The target was a nucleotidyl transferase AbiEii/AbiGii toxin family protein from Actinomycetes, possibly a single domain of it. The site lay mostly on helices and combined nonpolar side chains with charged and polar ones.

Target sequence: MDWRDTEPVRLQVGPVLSLDDAIGNKVSALYSRAEARDFLDVDSIRASGHFTDQRLLVAARERDPGFDAAMFAQQLDRAVRLTPDRVAEYGVNETELEGIQARFQQWAARIRRDLHFDQTDSPEHRRGLTF

Starting 65-residue minibinder: MESYYRLARIGENSKGRKVLIFFDEDNDMWAVILEKKDGEPVVIQISKEFSPKEAIELAFEELRA

Backbone model:
Amino acid sequence: MDWRDTEPVRLQVGPVLSLDDAIGNKVSALYSRAEARDFLDVDSIRASGHFTDQRLLVAARERDPGFDAAMFAQQLDRAVRLTPDRVAEYGVNETELEGIQARFQQWAARIRRDLHFDQTDSPEHRRGLTF
Amino acid sequence: MESYYRLARIGENSKGRKVLIFFDEDNDMWAVILEKKDGEPVVIQISKEFSPKEAIELAFEELRA
């Protein structure tokens, strides 16, 4: 195929990007902006199967030292505000949106449970978030 | 058309192999995440001048090289 030998495709343009920087940038955008595309990007990253939720949170906190898990759970709750017309331009249908919203609600609930376990400081029950 | 390819997506190359592609706004490039033979994921950056379908194919060619 003639196009595969183009010089631009082999060049790295801009900073060297690690995998955790790439996904951390997307999670940080969700944390700070919480716009429709931010939810859709992070949902797809989660669906890829390459990254645990803990790895995503660590990657975001490394990019933003002010990252707060309780505040992130509040941002995830905003997925309920998404409507079909706000996501239609991205090719997301209503059934897909319902799934996306459910997954973010489940993630927010897990974060809150993990924070509760950390507050109780029980070693045998420690499965909470650690940064 | 191009707007919904700027989102993170599970895409496919011409042979049906699945891949994660998203637009990296910080670097203004496609970020294509592929699995190497050993299962380790790797990110390959492709110029935004290529379509998402082209970027996926180019990333697989780069991984094989």
């Amino acid at each position: 195929m003639d196009w595969r030998d183009t010089e631009p495709v082999r060049l790295q343009v801009g900073p060297v990007l690690s995998l955790d920087d790439a996904i951390g940038n997307k999670v940080s955008a969700l944390y700070s902006r919480a716009e429709a595309r931010d939810f859709l990007d992070v949902d797809s990253i989660r669906a890829s199967g390459h990254f645990t939720d803990q790895r995503l949170l660590v990657a975001a906190r490394e990019r933003d030292p002010g990252f707060d898990a309780a505040m992130f759970a509040q941002q995830l709750d905003r997925a309920v505000r998404l409507t079909p017309d706000r996501v239609a331009e991205y090719g997301v249908n209503e059934t897909e949106l319902e799934g996306i919203q459910a997954r973010f609600q489940q993630w927010a609930a897990r974060i809150r449970r993990d924070l509760h376990f950390d507050q109780t400081d029980s070693p045998e029950h420690r499965r909470g978030l650690t940064f | 058309m191009e707007s919904y390819y700027r989102l993170a997506r599970i895409g496919e190359n011409s042979k049906g192999r699945k891949v994660l592609i998203f637009f990296d706004e910080d670097n203004d490039m496609w970020a294509v995440i592929l699995e190497k033979k050993d299962g380790e994921p790797v990110v390959i950056q492709i110029s935004k001048e290529f379509s998402p379908k082209e970027a996926i194919e180019l990333a697989f060619e780069e991984l094989r090289a």

All structures and binding effects described here were computed, and none was measured experimentally.

In the starting model, the binder's strands covered target Leu19, Ile45 and Ser48, an N-terminal loop lay against target Arg37, Asp41 and Tyr90, and a second loop reached target Asn25 and Arg63. Each variant was compared with the template, the best design up to that point.

Once Leu7Gln was introduced, predicted binding remained about the same. In the N-terminal loop, Leu7 had rested on target Arg37 and Tyr90. Glutamine left Arg37 but stayed on Tyr90 and hydrogen-bonded to its backbone, an apparently even exchange. The template was unchanged.

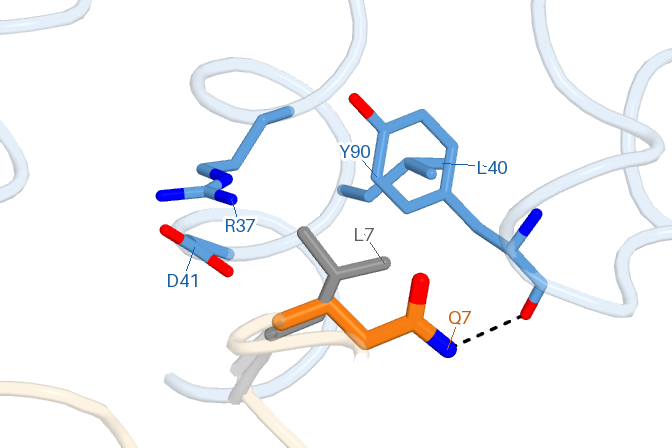
Leu7Gln near target Arg37, Leu40, Asp41 and Tyr90, with the old side chain gray, the new one orange and target residues blue. Dashes in these pictures mark polar contacts in a single prediction; some don't hold up in repeat predictions, and the text doesn't count them.

Variant Pro41Leu/Ala65Gln showed a predicted gain in affinity and became the template. On strand 4, Leu41 kept proline's contacts with target Leu19 and His50 and also reached Phe51, while position 65 had no stable contact in either form. Fuller coverage of this largely hydrophobic patch was a plausible explanation, although neither mutation was tested alone.

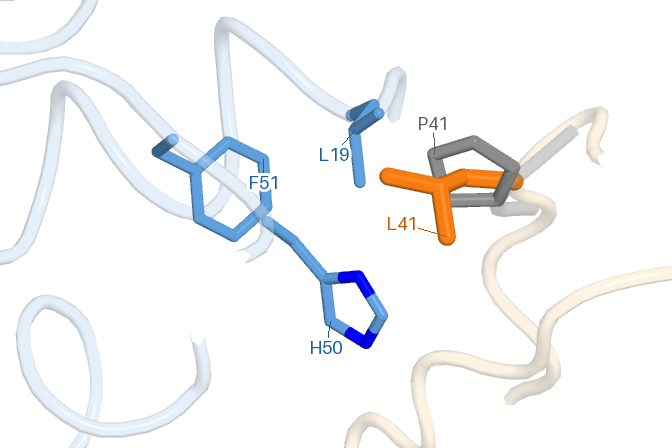
Pro41Leu beside target Leu19, His50 and Phe51.

With Ile46Phe on the binder, computed binding was level with the template. The larger ring reached from strand 4 to target Leu11, but the second loop lost polar contacts with target Asn25 and Arg33, which may have offset it. The mutation was not kept.

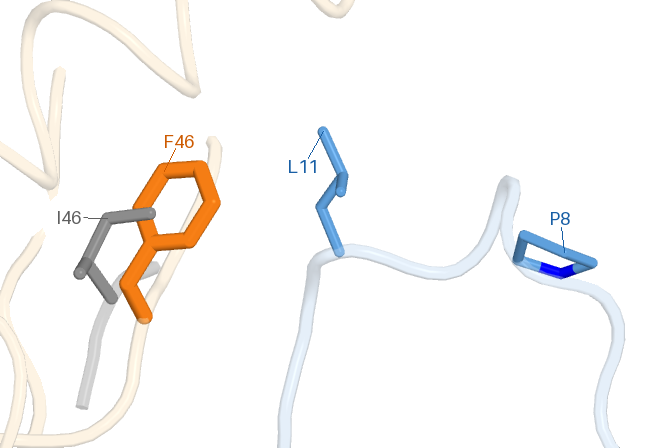
Ile46Phe near target Pro8 and Leu11.

The comparison for Leu20Met/Glu25Arg returned weaker predicted binding, and the pair was dropped. Leu20, on strand 2, had sat against target Ile45 and Ser48, and loop residue Glu25 had formed a salt bridge with target Arg33. An arginine there might be repelled, but the variant could not be placed reliably, leaving the cause uncertain.

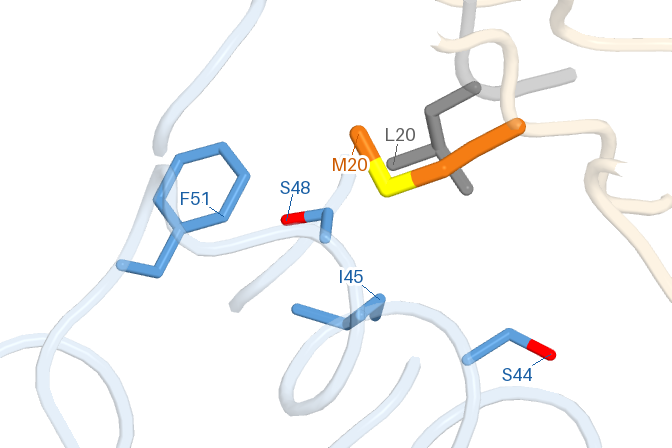
Leu20Met near target Ser44, Ile45, Ser48 and Phe51.

According to the prediction, the Ile44Phe/Leu58Trp variant bound much as the template did. Trp58, on the binder's helix, added target Leu11 to an existing contact with Trp3, whereas Phe44 on strand 4 largely lost isoleucine's contact with target Gln12. The added bulk brought no net benefit and was not retained.

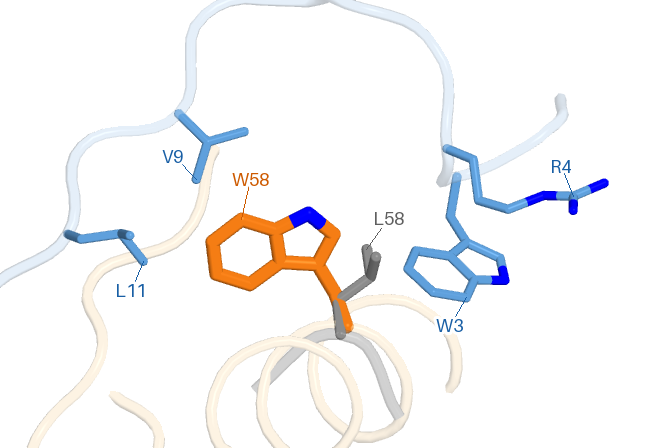
Leu58Trp near target Trp3, Arg4, Val9 and Leu11.

Against the template, Met29Ala was expected to bind more tightly, and it was carried forward. Shortening this strand 3 side chain removed its contact with target Leu11, while binder Glu25 gained a salt bridge with target Arg37. The smaller residue may have let the neighboring loop settle more favorably.

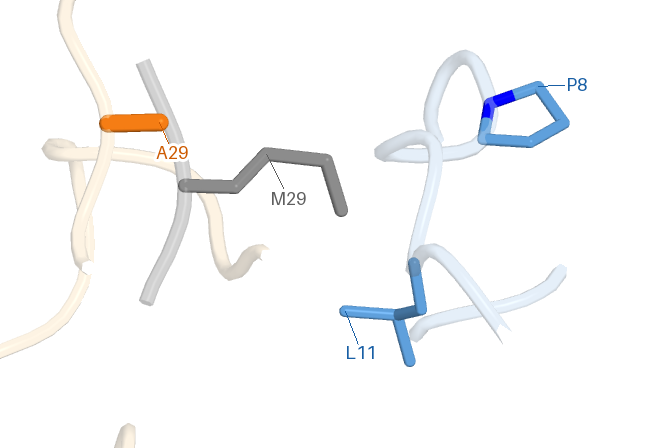
Met29Ala near target Pro8 and Leu11.

Once Phe22Leu was introduced, the modelled interaction strengthened, giving a new template. Leucine on strand 2 kept the ring's contacts with target Ala22, Lys26 and Ile45 but lost Asp41. The binder shifted, and its Tyr4 reached target Glu89. A smaller hydrophobic residue probably fitted better here, without pressing on the acidic side chain.

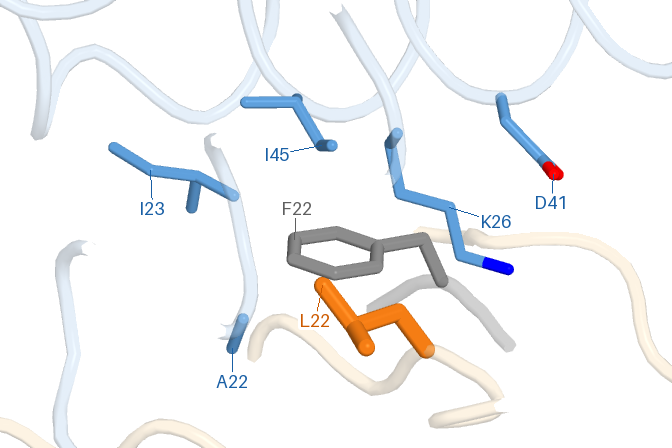
Phe22Leu among target Ala22, Ile23, Lys26, Asp41 and Ile45.

Variant Ala8Asn/Phe23Gln showed a large predicted loss in affinity and was discarded. Loop residue Ala8 had lain against target Asp41, with backbone hydrogen bonds to Asp41 and Ser44. Asn8 kept none of this in the shifted pose, although Gln23 on strand 2 preserved a backbone bond to target Lys26. Position 8 may have had little room, but the second mutation could also have contributed.

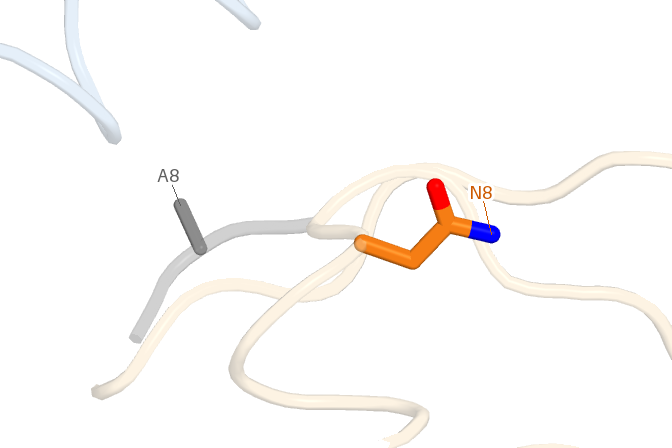
Ala8Asn, with the old binder laid onto the new pose and no target residue close enough to draw.

With Gln45Met/Ile46Arg/Leu58Phe on the binder, computed binding fell far below the template, which stayed in place. The two strand 4 residues had only grazed target Val9, and Leu58 had no stable contact. No reliable binding arrangement emerged, and these sparse contacts did not explain the loss.

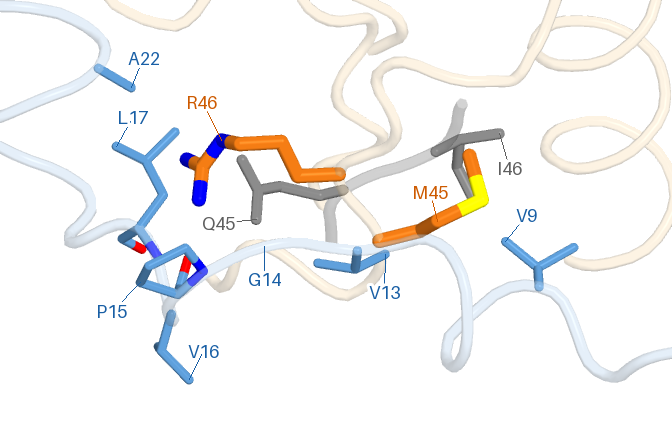
Gln45Met and Ile46Arg, laid onto the earlier design's pose, near target Val9, Val13, Pro15, Val16 and Leu17.

The comparison for Tyr5Asp/Asn27Thr returned stronger predicted binding, and both loop mutations were adopted. Asp5 came marginally into contact with target Tyr90, and Thr27, like asparagine, only brushed target Leu17. Nearby, binder Asp24 gained a hydrogen bond to target Asn25, and binder Glu25 a salt bridge with target Arg33. The benefit may therefore have been indirect and could not be assigned to either mutation.

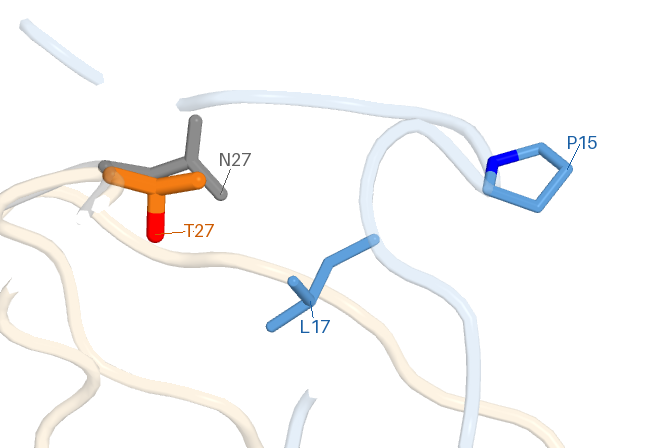
Asn27Thr near target Pro15 and Leu17.

According to the prediction, the Leu7Pro variant bound less well than the template and was set aside. Proline kept leucine's contacts with target Leu40 and Tyr90 but lost Arg37. Glutamine had lost that contact without penalty, so proline's backbone constraint may have suited the loop poorly in this sequence.

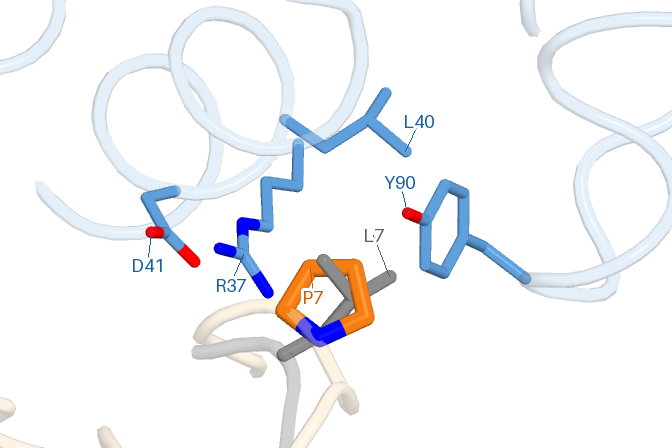
Leu7Pro near target Arg37, Leu40, Asp41 and Tyr90.

Against the template, Arg6Val was expected to bind far more weakly and was not kept. The backbone of Arg6 had hydrogen-bonded to target Arg37, which Val6 scarcely reached. New contacts from binder Ser3 to target Glu89 and Tyr90 suggested a rearranged loop that did not compensate.

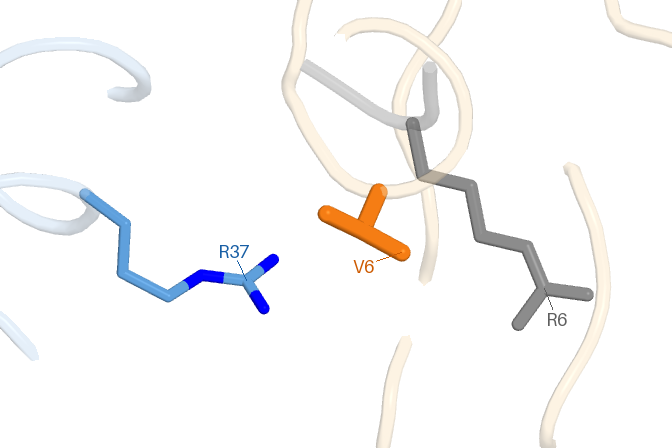
Arg6Val beside target Arg37.

Once Arg6Val and Arg9Lys were introduced together, the modelled interaction weakened sharply, and the template again stood. The backbone bond to target Arg37 was missing as before. Lys9 on strand 1, like arginine, made only glancing contact with target Ser44 and offered no rescue.

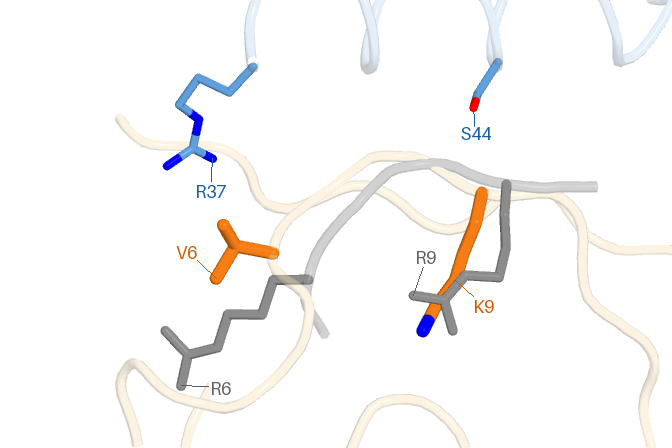
Arg6Val and Arg9Lys near target Arg37 and Ser44.

Variant Tyr4Glu/Arg6Val/Leu7Pro showed a predicted gain in affinity and became the template, although two of its mutations had been unfavorable separately. In a shifted pose, the backbones of both Val6 and Glu4 hydrogen-bonded to target Arg37, where Tyr4 had lacked stable contact. Pro7 rested on target Leu40 and Tyr90, and binder Met1 joined it on Tyr90. Together the mutations may have shaped a loop that presented its backbone to the arginine, which would explain why valine was acceptable here.

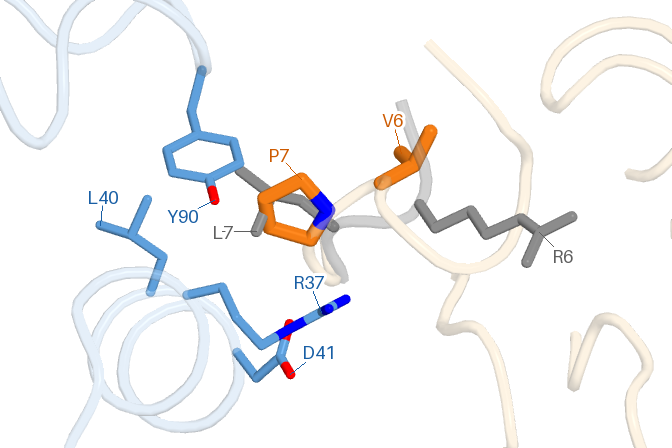
Leu7Pro and Arg6Val near target Arg37, Leu40, Asp41 and Tyr90.

With Leu20Ile/Phe23Met/Asp26Arg on the binder, computed binding dropped far below the template, and the variant was rejected. Ile20 exchanged target Ile45 for Phe51, while Met23 kept the backbone bond to target Lys26. Arg26 still touched target Asn25 but lost aspartate's hydrogen bond to it and the salt bridge with target Arg63. Both charge reversal and poorer hydrophobic packing could have contributed.

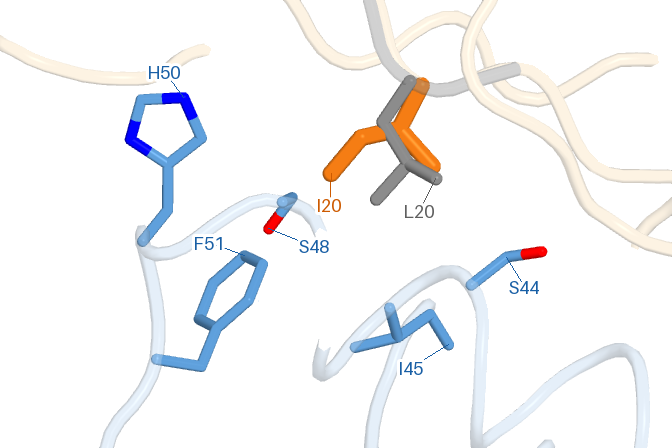
Leu20Ile near target Ser44, Ile45, Ser48, His50 and Phe51.

The comparison for Leu20Phe/Glu25Asn returned much weaker predicted binding, so neither was kept. A ring might have crowded target Ile45 and Ser48, and asparagine removed a negative charge lying loosely near target Arg33 and Arg37. Without a dependable model of the complex, both explanations remained tentative.

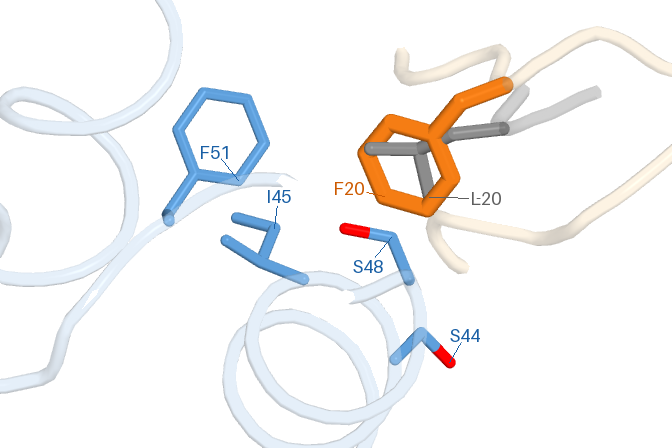
Leu20Phe near target Ser44, Ile45, Ser48 and Phe51.

According to the prediction, the Phe23Gln/Leu41Glu variant bound far less well than the template and was discarded. Glu41 stayed against target Leu19 and His50 but lost Phe51, placing a charge on a largely nonpolar patch. Gln23 kept its backbone bond to target Lys26, but the binder shifted, bringing its Glu25 close to the like-charged target Asp41. The two mutations' effects could not be separated.

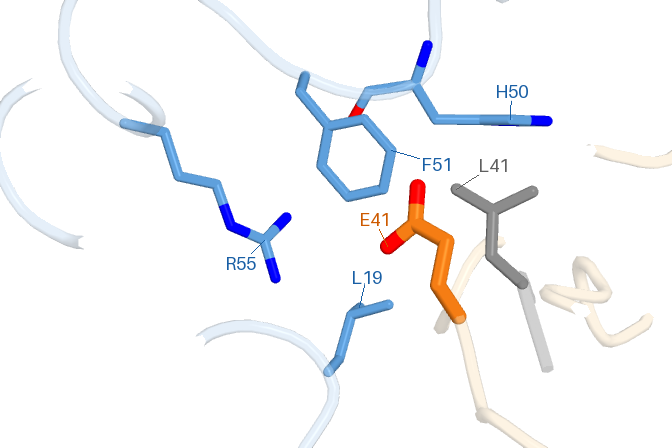
Leu41Glu near target Leu19, His50, Phe51 and Arg55.

The best design overall carried Tyr4Glu, Tyr5Asp, Arg6Val, Leu7Pro, Phe22Leu, Asn27Thr, Met29Ala, Pro41Leu and Ala65Gln. It was predicted to bind far better than the starting design, with a confidently modelled interface.

Final sequence: MESEDVPARIGENSKGRKVLILFDEDTDAWAVILEKKDGELVVIQISKEFSPKEAIELAFEELRQ

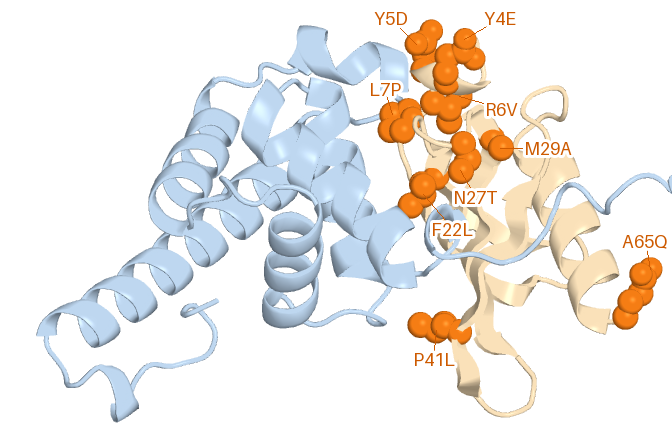
The final complex, with the target pale blue, the binder pale orange and side chains that differ from the start as orange spheres.

Overall, the predictions favored medium-sized hydrophobic side chains on the binder's strands: Leu20 and Leu22 over target Ile45, and Leu41 on target Leu19, His50 and Phe51, supported by binder Ile33 and Val43. They also favored an N-terminal loop that bound through its backbone, with positions 4 and 6 engaging target Arg37, Pro7 against target Leu40 and Tyr90, and a small Ala8 at target Asp41 and Ser44. On the polar side, the preferred design used the backbone of Phe23 for target Lys26, and acidic Asp24 and Asp26 for target Asn25, with Asp26 also pairing with target Arg63.

The predictions disfavored introducing Val6 or Pro7 without the accompanying loop mutations, and extra aromatic bulk toward target Leu11 brought no gain. Variants that replaced Leu20 or Phe23, enlarged Ala8, charged position 41 or removed the acid at position 25 or 26 all fared worse, although each carried more than one mutation.